# Nanobody substitutions against NifW

The target is the nitrogenase-stabilizing/protective protein NifW from Gammaproteobacteria: MEQALDYFEIGYESKFINEHRSQIVKRFNGNLILAKPDDWFAARRTLKNAYCKVQRSQFTKETRQACRGCTTCQRC

The starting binder is a nanobody, numbered sequentially like the target: QVQLQESGGGLVQAGGSLRLSCAASGRTFSTYSMGWFRQAPGKEREFVAAINWSDGSTYDADSVKGRFAISRDNAKNTVYLQMNSLKPEDTAVYYCAANEFTPRMLRYGLADYWGQGTQVTVSS

In silico complex, binder last:
Amino acid sequence: MEQALDYFEIGYESKFINEHRSQIVKRFNGNLILAKPDDWFAARRTLKNAYCKVQRSQFTKETRQACRGCTTCQRC
Amino acid sequence: QVQLQESGGGLVQAGGSLRLSCAASGRTFSTYSMGWFRQAPGKEREFVAAINWSDGSTYDADSVKGRFAISRDNAKNTVYLQMNSLKPEDTAVYYCAANEFTPRMLRYGLADYWGQGTQVTVSS
Repeated sequence: MEQALDYFEIGYESKFINEHRSQIVKRFNGNLILAKPDDWFAARRTLKNAYCKVQRSQFTKETRQACRGCTTCQRC
Repeated sequence: QVQLQESGGGLVQAGGSLRLSCAASGRTFSTYSMGWFRQAPGKEREFVAAINWSDGSTYDADSVKGRFAISRDNAKNTVYLQMNSLKPEDTAVYYCAANEFTPRMLRYGLADYWGQGTQVTVSS
């Protein structure tokens, strides 16, 4: 995983990768099966989109929990 | 760690056949794809073929399509490369490789694990 992110110049945090490796790999492979990228730019876009989607799902979950006692944030 | 050990290399005459084996050990349940690369002297490493470990789907390089066949034996954690109609230009060191991604991704050389390589020499 890390070698692929480095090769495609996708920024990542090692802690996040280690905590969510299974979910990230599953989404990477799902997106690769659908998009079938044939060049570096298409493969990069496919993997970056999958990684960002996993990040957003965890951010939304954490924001929802953090806003439980918050009256001013719509979704944080 | 996953460890990969190739075997089955050697000297063969042109038009002959050879079967390479790659035994995987260690944490193989995290491996999604396994495959083969080759490197001839003075050339860059070239993708040969890859197989999805779970469903057996394959992805072959055009240069070997119709002559080489990749297969697996899940019970032995082993991948095979059947090489038929061998030509002198197939002479190379053949490397086994594995990663967490689909077989198409292995062709970029983005393997998490590599074997030590086995020499295949095709004489005219």

All structures and outcomes here are computed predictions, untested by experiment.

## Mutant 1

With R to Y at position 104 and Y to F at 108, predicted binding weakens relative to the starting design, which remains the template.

The binder's R104 forms a salt bridge with target D38, while its Y108 rests against target Y7 and F8. Tyrosine cannot supply that positive charge, but the mutant has no reliable pose, so the cause is uncertain.

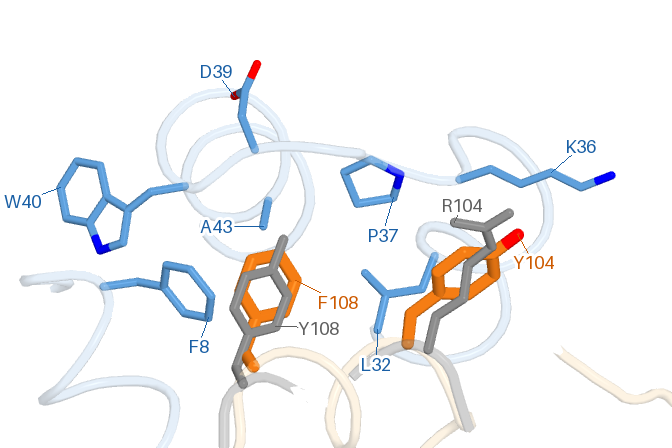
Y to F at 108 and R to Y at 104 near target F8, L32 and W40, with old side chains gray, new ones orange and target residues blue. Each close-up shows one of several predicted models, with close polar atoms joined by dashes; the description keeps to bonds found in a majority of the models.

## Mutant 2

F to L at position 101 and P to Y at 103 send predicted binding sharply up, making this the new template.

Where P103 had no stable contact, Y103 reaches target L32, K36 and P37. L101 keeps target F28 but gives up M1 and A4. The binder's S54 and L110 pick up target I33 and Q3, respectively, and the R104 salt bridge disappears. The added aromatic surface plausibly outweighs the losses.

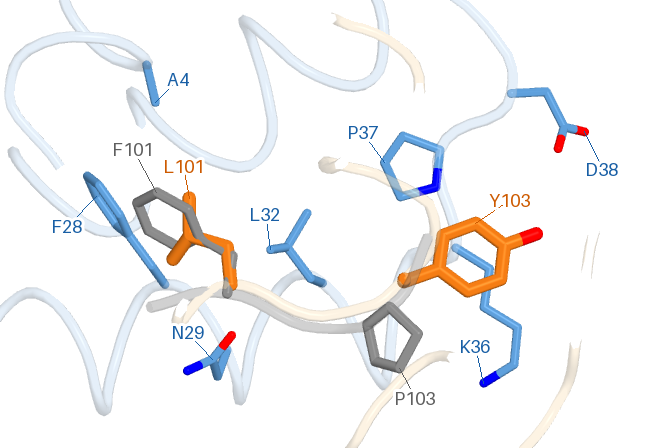
F to L at 101 and P to Y at 103, with target F28, L32, K36 and P37.

## Mutant 3

The consequence of L to Y at position 101, M to W at 105, L to S at 110 and A to E at 111 is much weaker predicted binding. The template stays.

No dependable pose emerges. Larger rings may crowd the places where L101 meets target F28 and M105 meets target F8 and L32. Serine also offers little to replace L110 against target Q3, A4 and Y7.

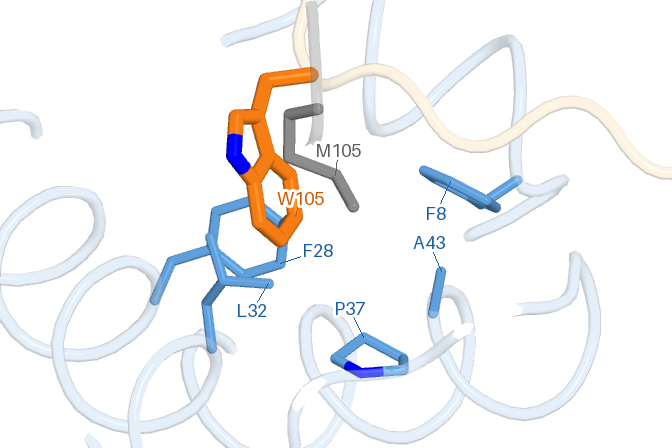
M to W at 105, with target F8, F28 and L32.

## Mutant 4

On this prediction, E to L at position 100, Y to R at 103 and L to F at 110 would make binding far weaker, so none is kept.

The mutant cannot be placed with confidence. It alters E100's contact with target V25, Y103's with L32, K36 and P37, and L110's with Q3, A4 and Y7. Arginine beside target K36 could be repulsive, though any of these substitutions might be responsible.

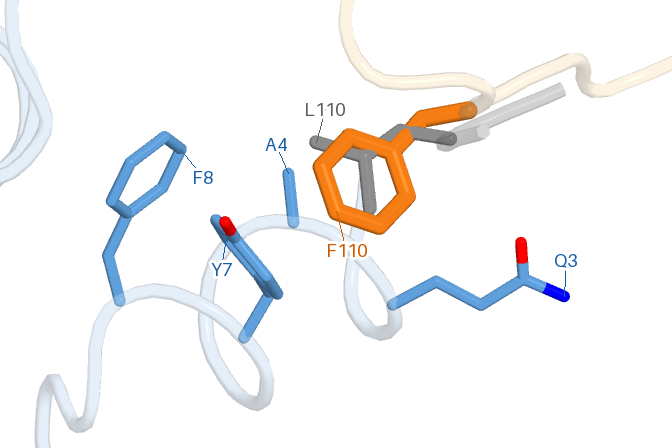
L to F at 110, with target Q3, A4, Y7 and F8.

## Mutant 5

With D to G at position 55 and R to L at 104, predicted binding is greatly weakened, and the template stands.

Neither position holds a steady contact before or after, so direct contacts do not explain the drop. Elsewhere, binder S54 and T102 lose target I33, and target L32 trades Y103 for T102 as a partner.

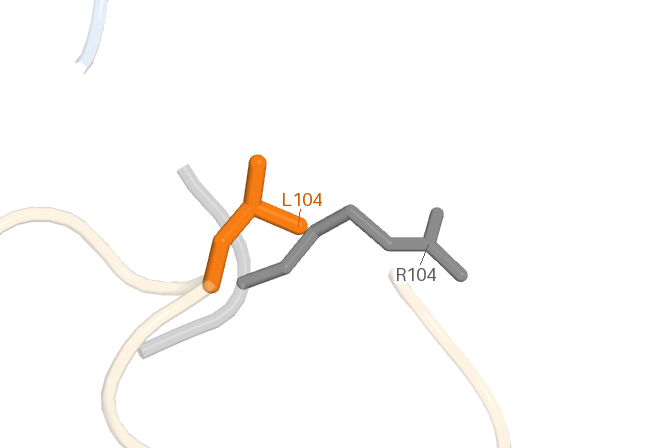
R to L at 104, with no target residue close enough to draw.

## Mutant 6

T to L at position 102, R to L at 104 and Y to F at 108 push predicted binding up. All carry forward into the new template.

The pose shifts. L104 takes over target F8 and L32 from M105, and residue 108 moves from target Y7 and F8 to D38, D39 and A43. Y103 gains hydrogen bonds to the target backbone at K36 and P37. L102 only grazes target N29, losing threonine's backbone hydrogen bond there and its contact with I33.

The substitutions at 104 and 108 each appeared in an earlier, discarded mutant, so their value seems to depend on context.

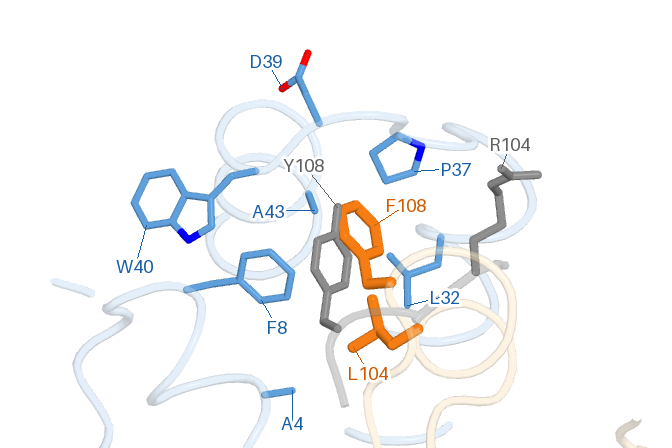
Y to F at 108 and R to L at 104, with target F8, L32, D39 and A43.

## Mutant 7

L to K at position 101, F to I at 108, A to P at 111 and D to F at 112 result in much weaker predicted binding and are dropped.

There is no trustworthy pose to inspect. Lysine puts a charge where L101 meets target F28, isoleucine removes the ring beside target A43, and phenylalanine lacks the carboxylate of D112, which hydrogen bonds to the target's M1 backbone.

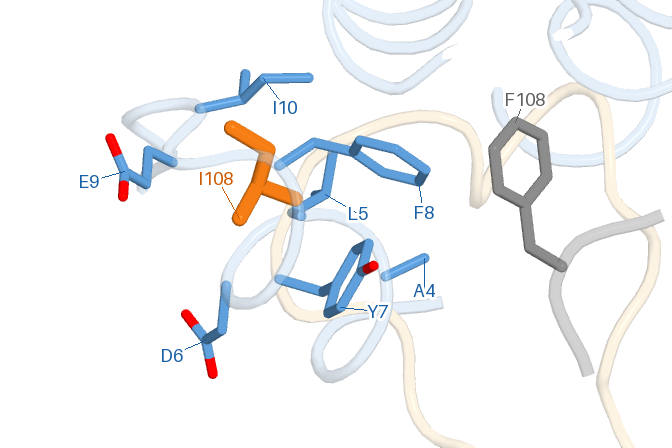
F to I at 108, overlaid on the template's pose, with target Y7, F8 and E9.

## Mutant 8

By this prediction, N to S at position 52, N to S at 99, E to D at 100 and L to R at 106 would make binding stronger. This becomes the template.

Of these positions, only 100 steadily touches the target. D100 keeps the salt bridge to target R21 and the contact with V25, still near the like-charged E2, but swaps a backbone hydrogen bond with N29 for one with M1. L101 gains target M1 and L47, and Y103 gains F28 while losing its hydrogen bond to K36. Binder L104 and R107 release target L32 and D38, respectively.

The shorter acid may seat CDR3 more snugly, though its effect is not isolated.

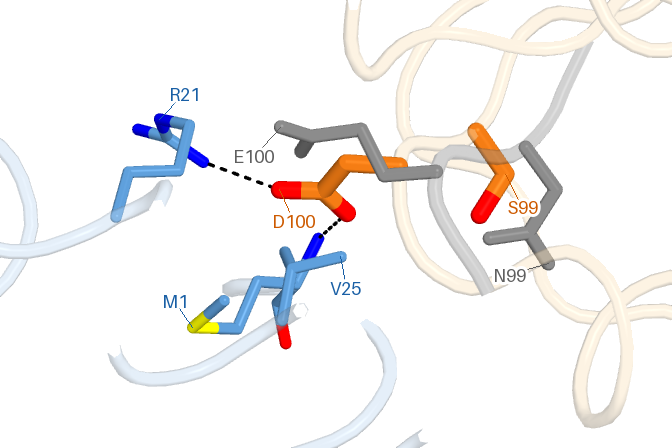
E to D at 100 and N to S at 99, with target M1, R21 and V25.

## Mutant 9

With T to V at position 31, L to I at 101 and F to Y at 108, predicted binding falls far below the template's, so nothing carries forward.

In CDR1, V31 loses a faint contact with target S22. I101 no longer reaches target L47, and Y108 leaves target D38 and D39 for Y7. Y103 also loses its hydrogen bond to target P37. Even conservative substitutions appear able to unsettle this fit.

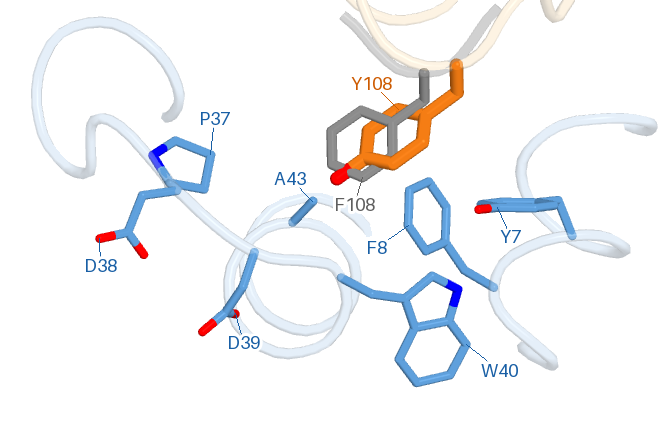
F to Y at 108, with target Y7, F8, D38, D39 and A43.

## Mutant 10

Y to Q at position 103 and L to F at 104 send predicted binding steeply down, leaving the template in place.

The pose is unresolved. Glutamine lacks the ring that Y103 lays against target F28, L32, K36 and P37, and phenylalanine may be too bulky for L104's place between target F8 and F28.

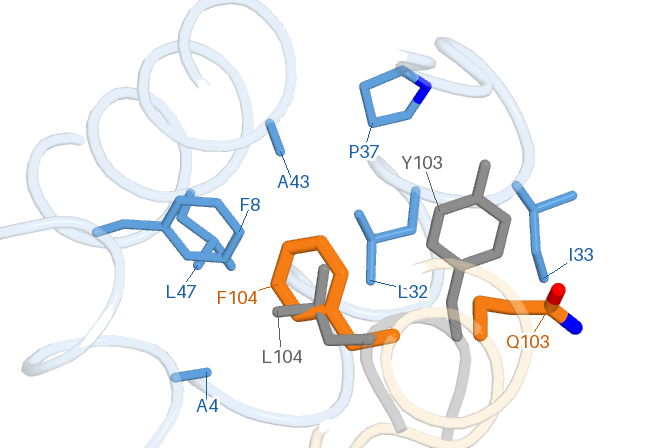
L to F at 104 and Y to Q at 103, with target F8, L32 and P37.

## Mutant 11

The predicted consequence of L to V at position 104 and D to I at 112 is weakened binding. The template is retained.

V104 keeps target F8 and F28 and adds A4. I112, however, only brushes the target, losing aspartate's hydrogen bonds to the backbone of M1, E2 and Q3. That loss is the likelier cause, despite new contacts from F108 to target Y7 and W40.

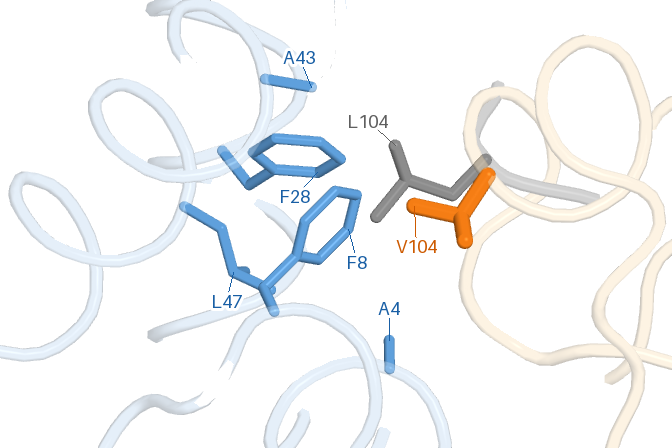
L to V at 104, with target A4, F8 and F28.

## Mutant 12

On this prediction, D to T at position 100, L to M at 104, F to G at 108 and L to M at 110 would make binding much weaker. None is adopted.

No convincing pose is found. Threonine cannot form D100's salt bridge with target R21, and glycine removes F108's packing against target F8, D38, D39 and A43. The methionines are milder chemical changes but cannot be judged separately.

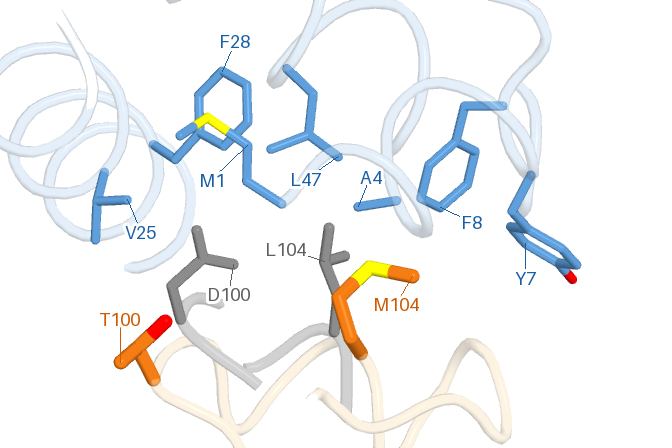
L to M at 104 and D to T at 100, with target M1, F8, V25 and F28.

## Mutant 13

With L to D at position 101 and Y to F at 103, predicted binding is greatly weakened, and the template holds.

D101 retains target F28 but loses M1, V25 and L47, as might be expected of a charge in a hydrophobic patch. F103, lacking the hydroxyl, loses the hydrogen bond to target P37 and the contact with K36. D112 also releases the target backbone at E2 and Q3.

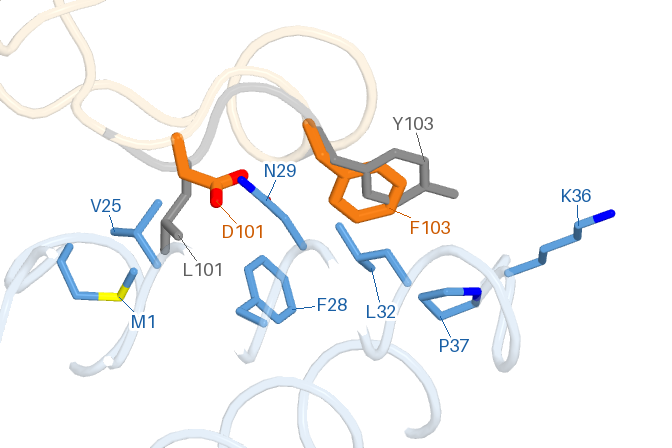
Y to F at 103 and L to D at 101, with target V25, F28, K36 and P37.

## Mutant 14

L to Q at position 101, L to F at 104, F to V at 108 and L to S at 110 take predicted binding far down, and all are discarded.

Without a credible pose, only the template offers clues. Polar side chains replace the leucines at 101, against target V25, F28 and L47, and at 110, against A4, Y7 and F8. Both residues flanking target F8 at 104 and 108 also change size.

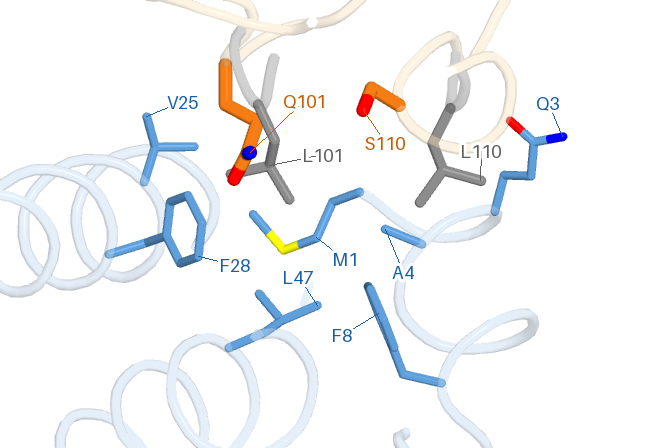
L to Q at 101 and L to S at 110, overlaid on the template's pose, with target A4, F8, F28 and L47.

## Mutant 15

Restoring the starting residues, with D to E at position 100 and Y to P at 103, results in weaker predicted binding. The template stays.

E100 preserves the salt bridge to target R21 and the hydrogen bond to M1. P103 touches only target L32, giving up F28, K36 and P37, while L101 slips away from target M1, V25 and L47. The lost packing probably accounts for the decline.

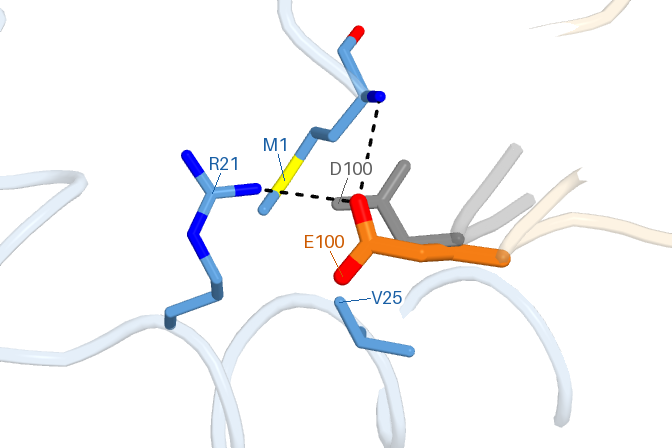
D to E at 100, with target M1, R21 and V25.

## Mutant 16

By this prediction, Y to D at position 32, D to T at 100, L to G at 104 and F to S at 108 would make binding far weaker, so the template is unchanged.

The pose is again uncertain. Y32 scarcely touches target R21, but the other substitutions remove the acid paired with R21 and much of the hydrophobic surface facing target F8 and F28.

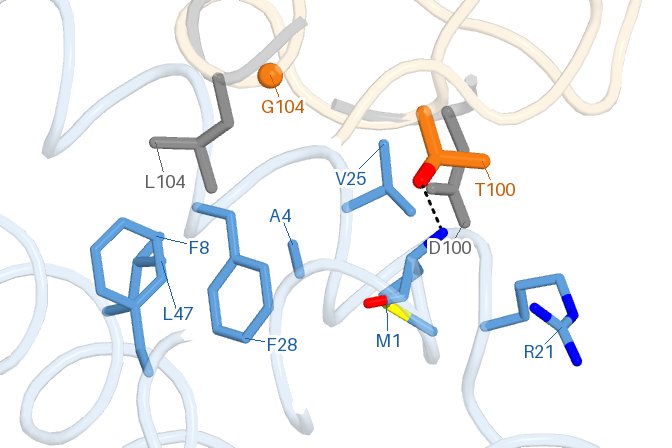
D to T at 100 and L to G at 104, with target F8, R21 and F28.

## What NifW wants from a binder

The best design is mutant 8, which combines the substitutions of mutants 2, 6 and 8. It has a confidently modelled interface and far stronger predicted binding than the starting design: QVQLQESGGGLVQAGGSLRLSCAASGRTFSTYSMGWFRQAPGKEREFVAAISWSDGSTYDADSVKGRFAISRDNAKNTVYLQMNSLKPEDTAVYYCAASDLLYLMRRFGLADYWGQGTQVTVSS

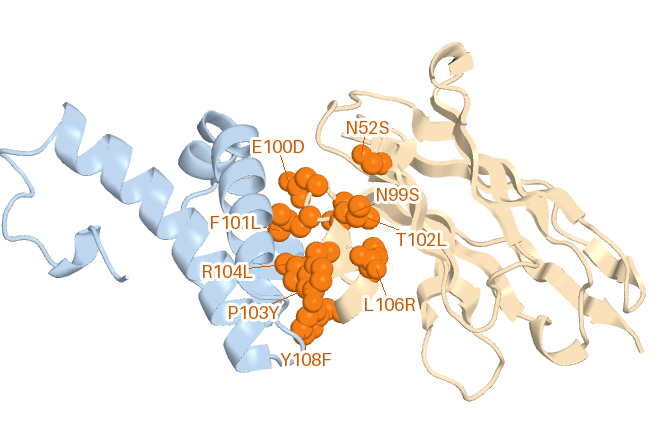
The final complex, with the target pale blue, the binder pale orange and side chains that differ from the start as orange spheres.

CDR3 carries the interface. Every mutant combines substitutions, so preferences at single positions are inferences.

The predictions favor a hydrophobic center: leucine at 101 against target M1, V25, F28 and L47, leucine at 104 between F8 and F28, and leucine at 110 against A4, Y7 and F8. They favor phenylalanine at 108, beside target F8, D38, D39 and A43. At 103 they favor tyrosine, which both packs on target F28 and L32 and hydrogen bonds to the P37 backbone.

Around that center, they favor aspartate at 100, paired with target R21, and at 112, holding the target backbone from M1 to Q3. They argue against removing those acids, putting polar or charged side chains at 101 or 110, adding bulk at 101 or 104, and losing the rings at 103 or 108.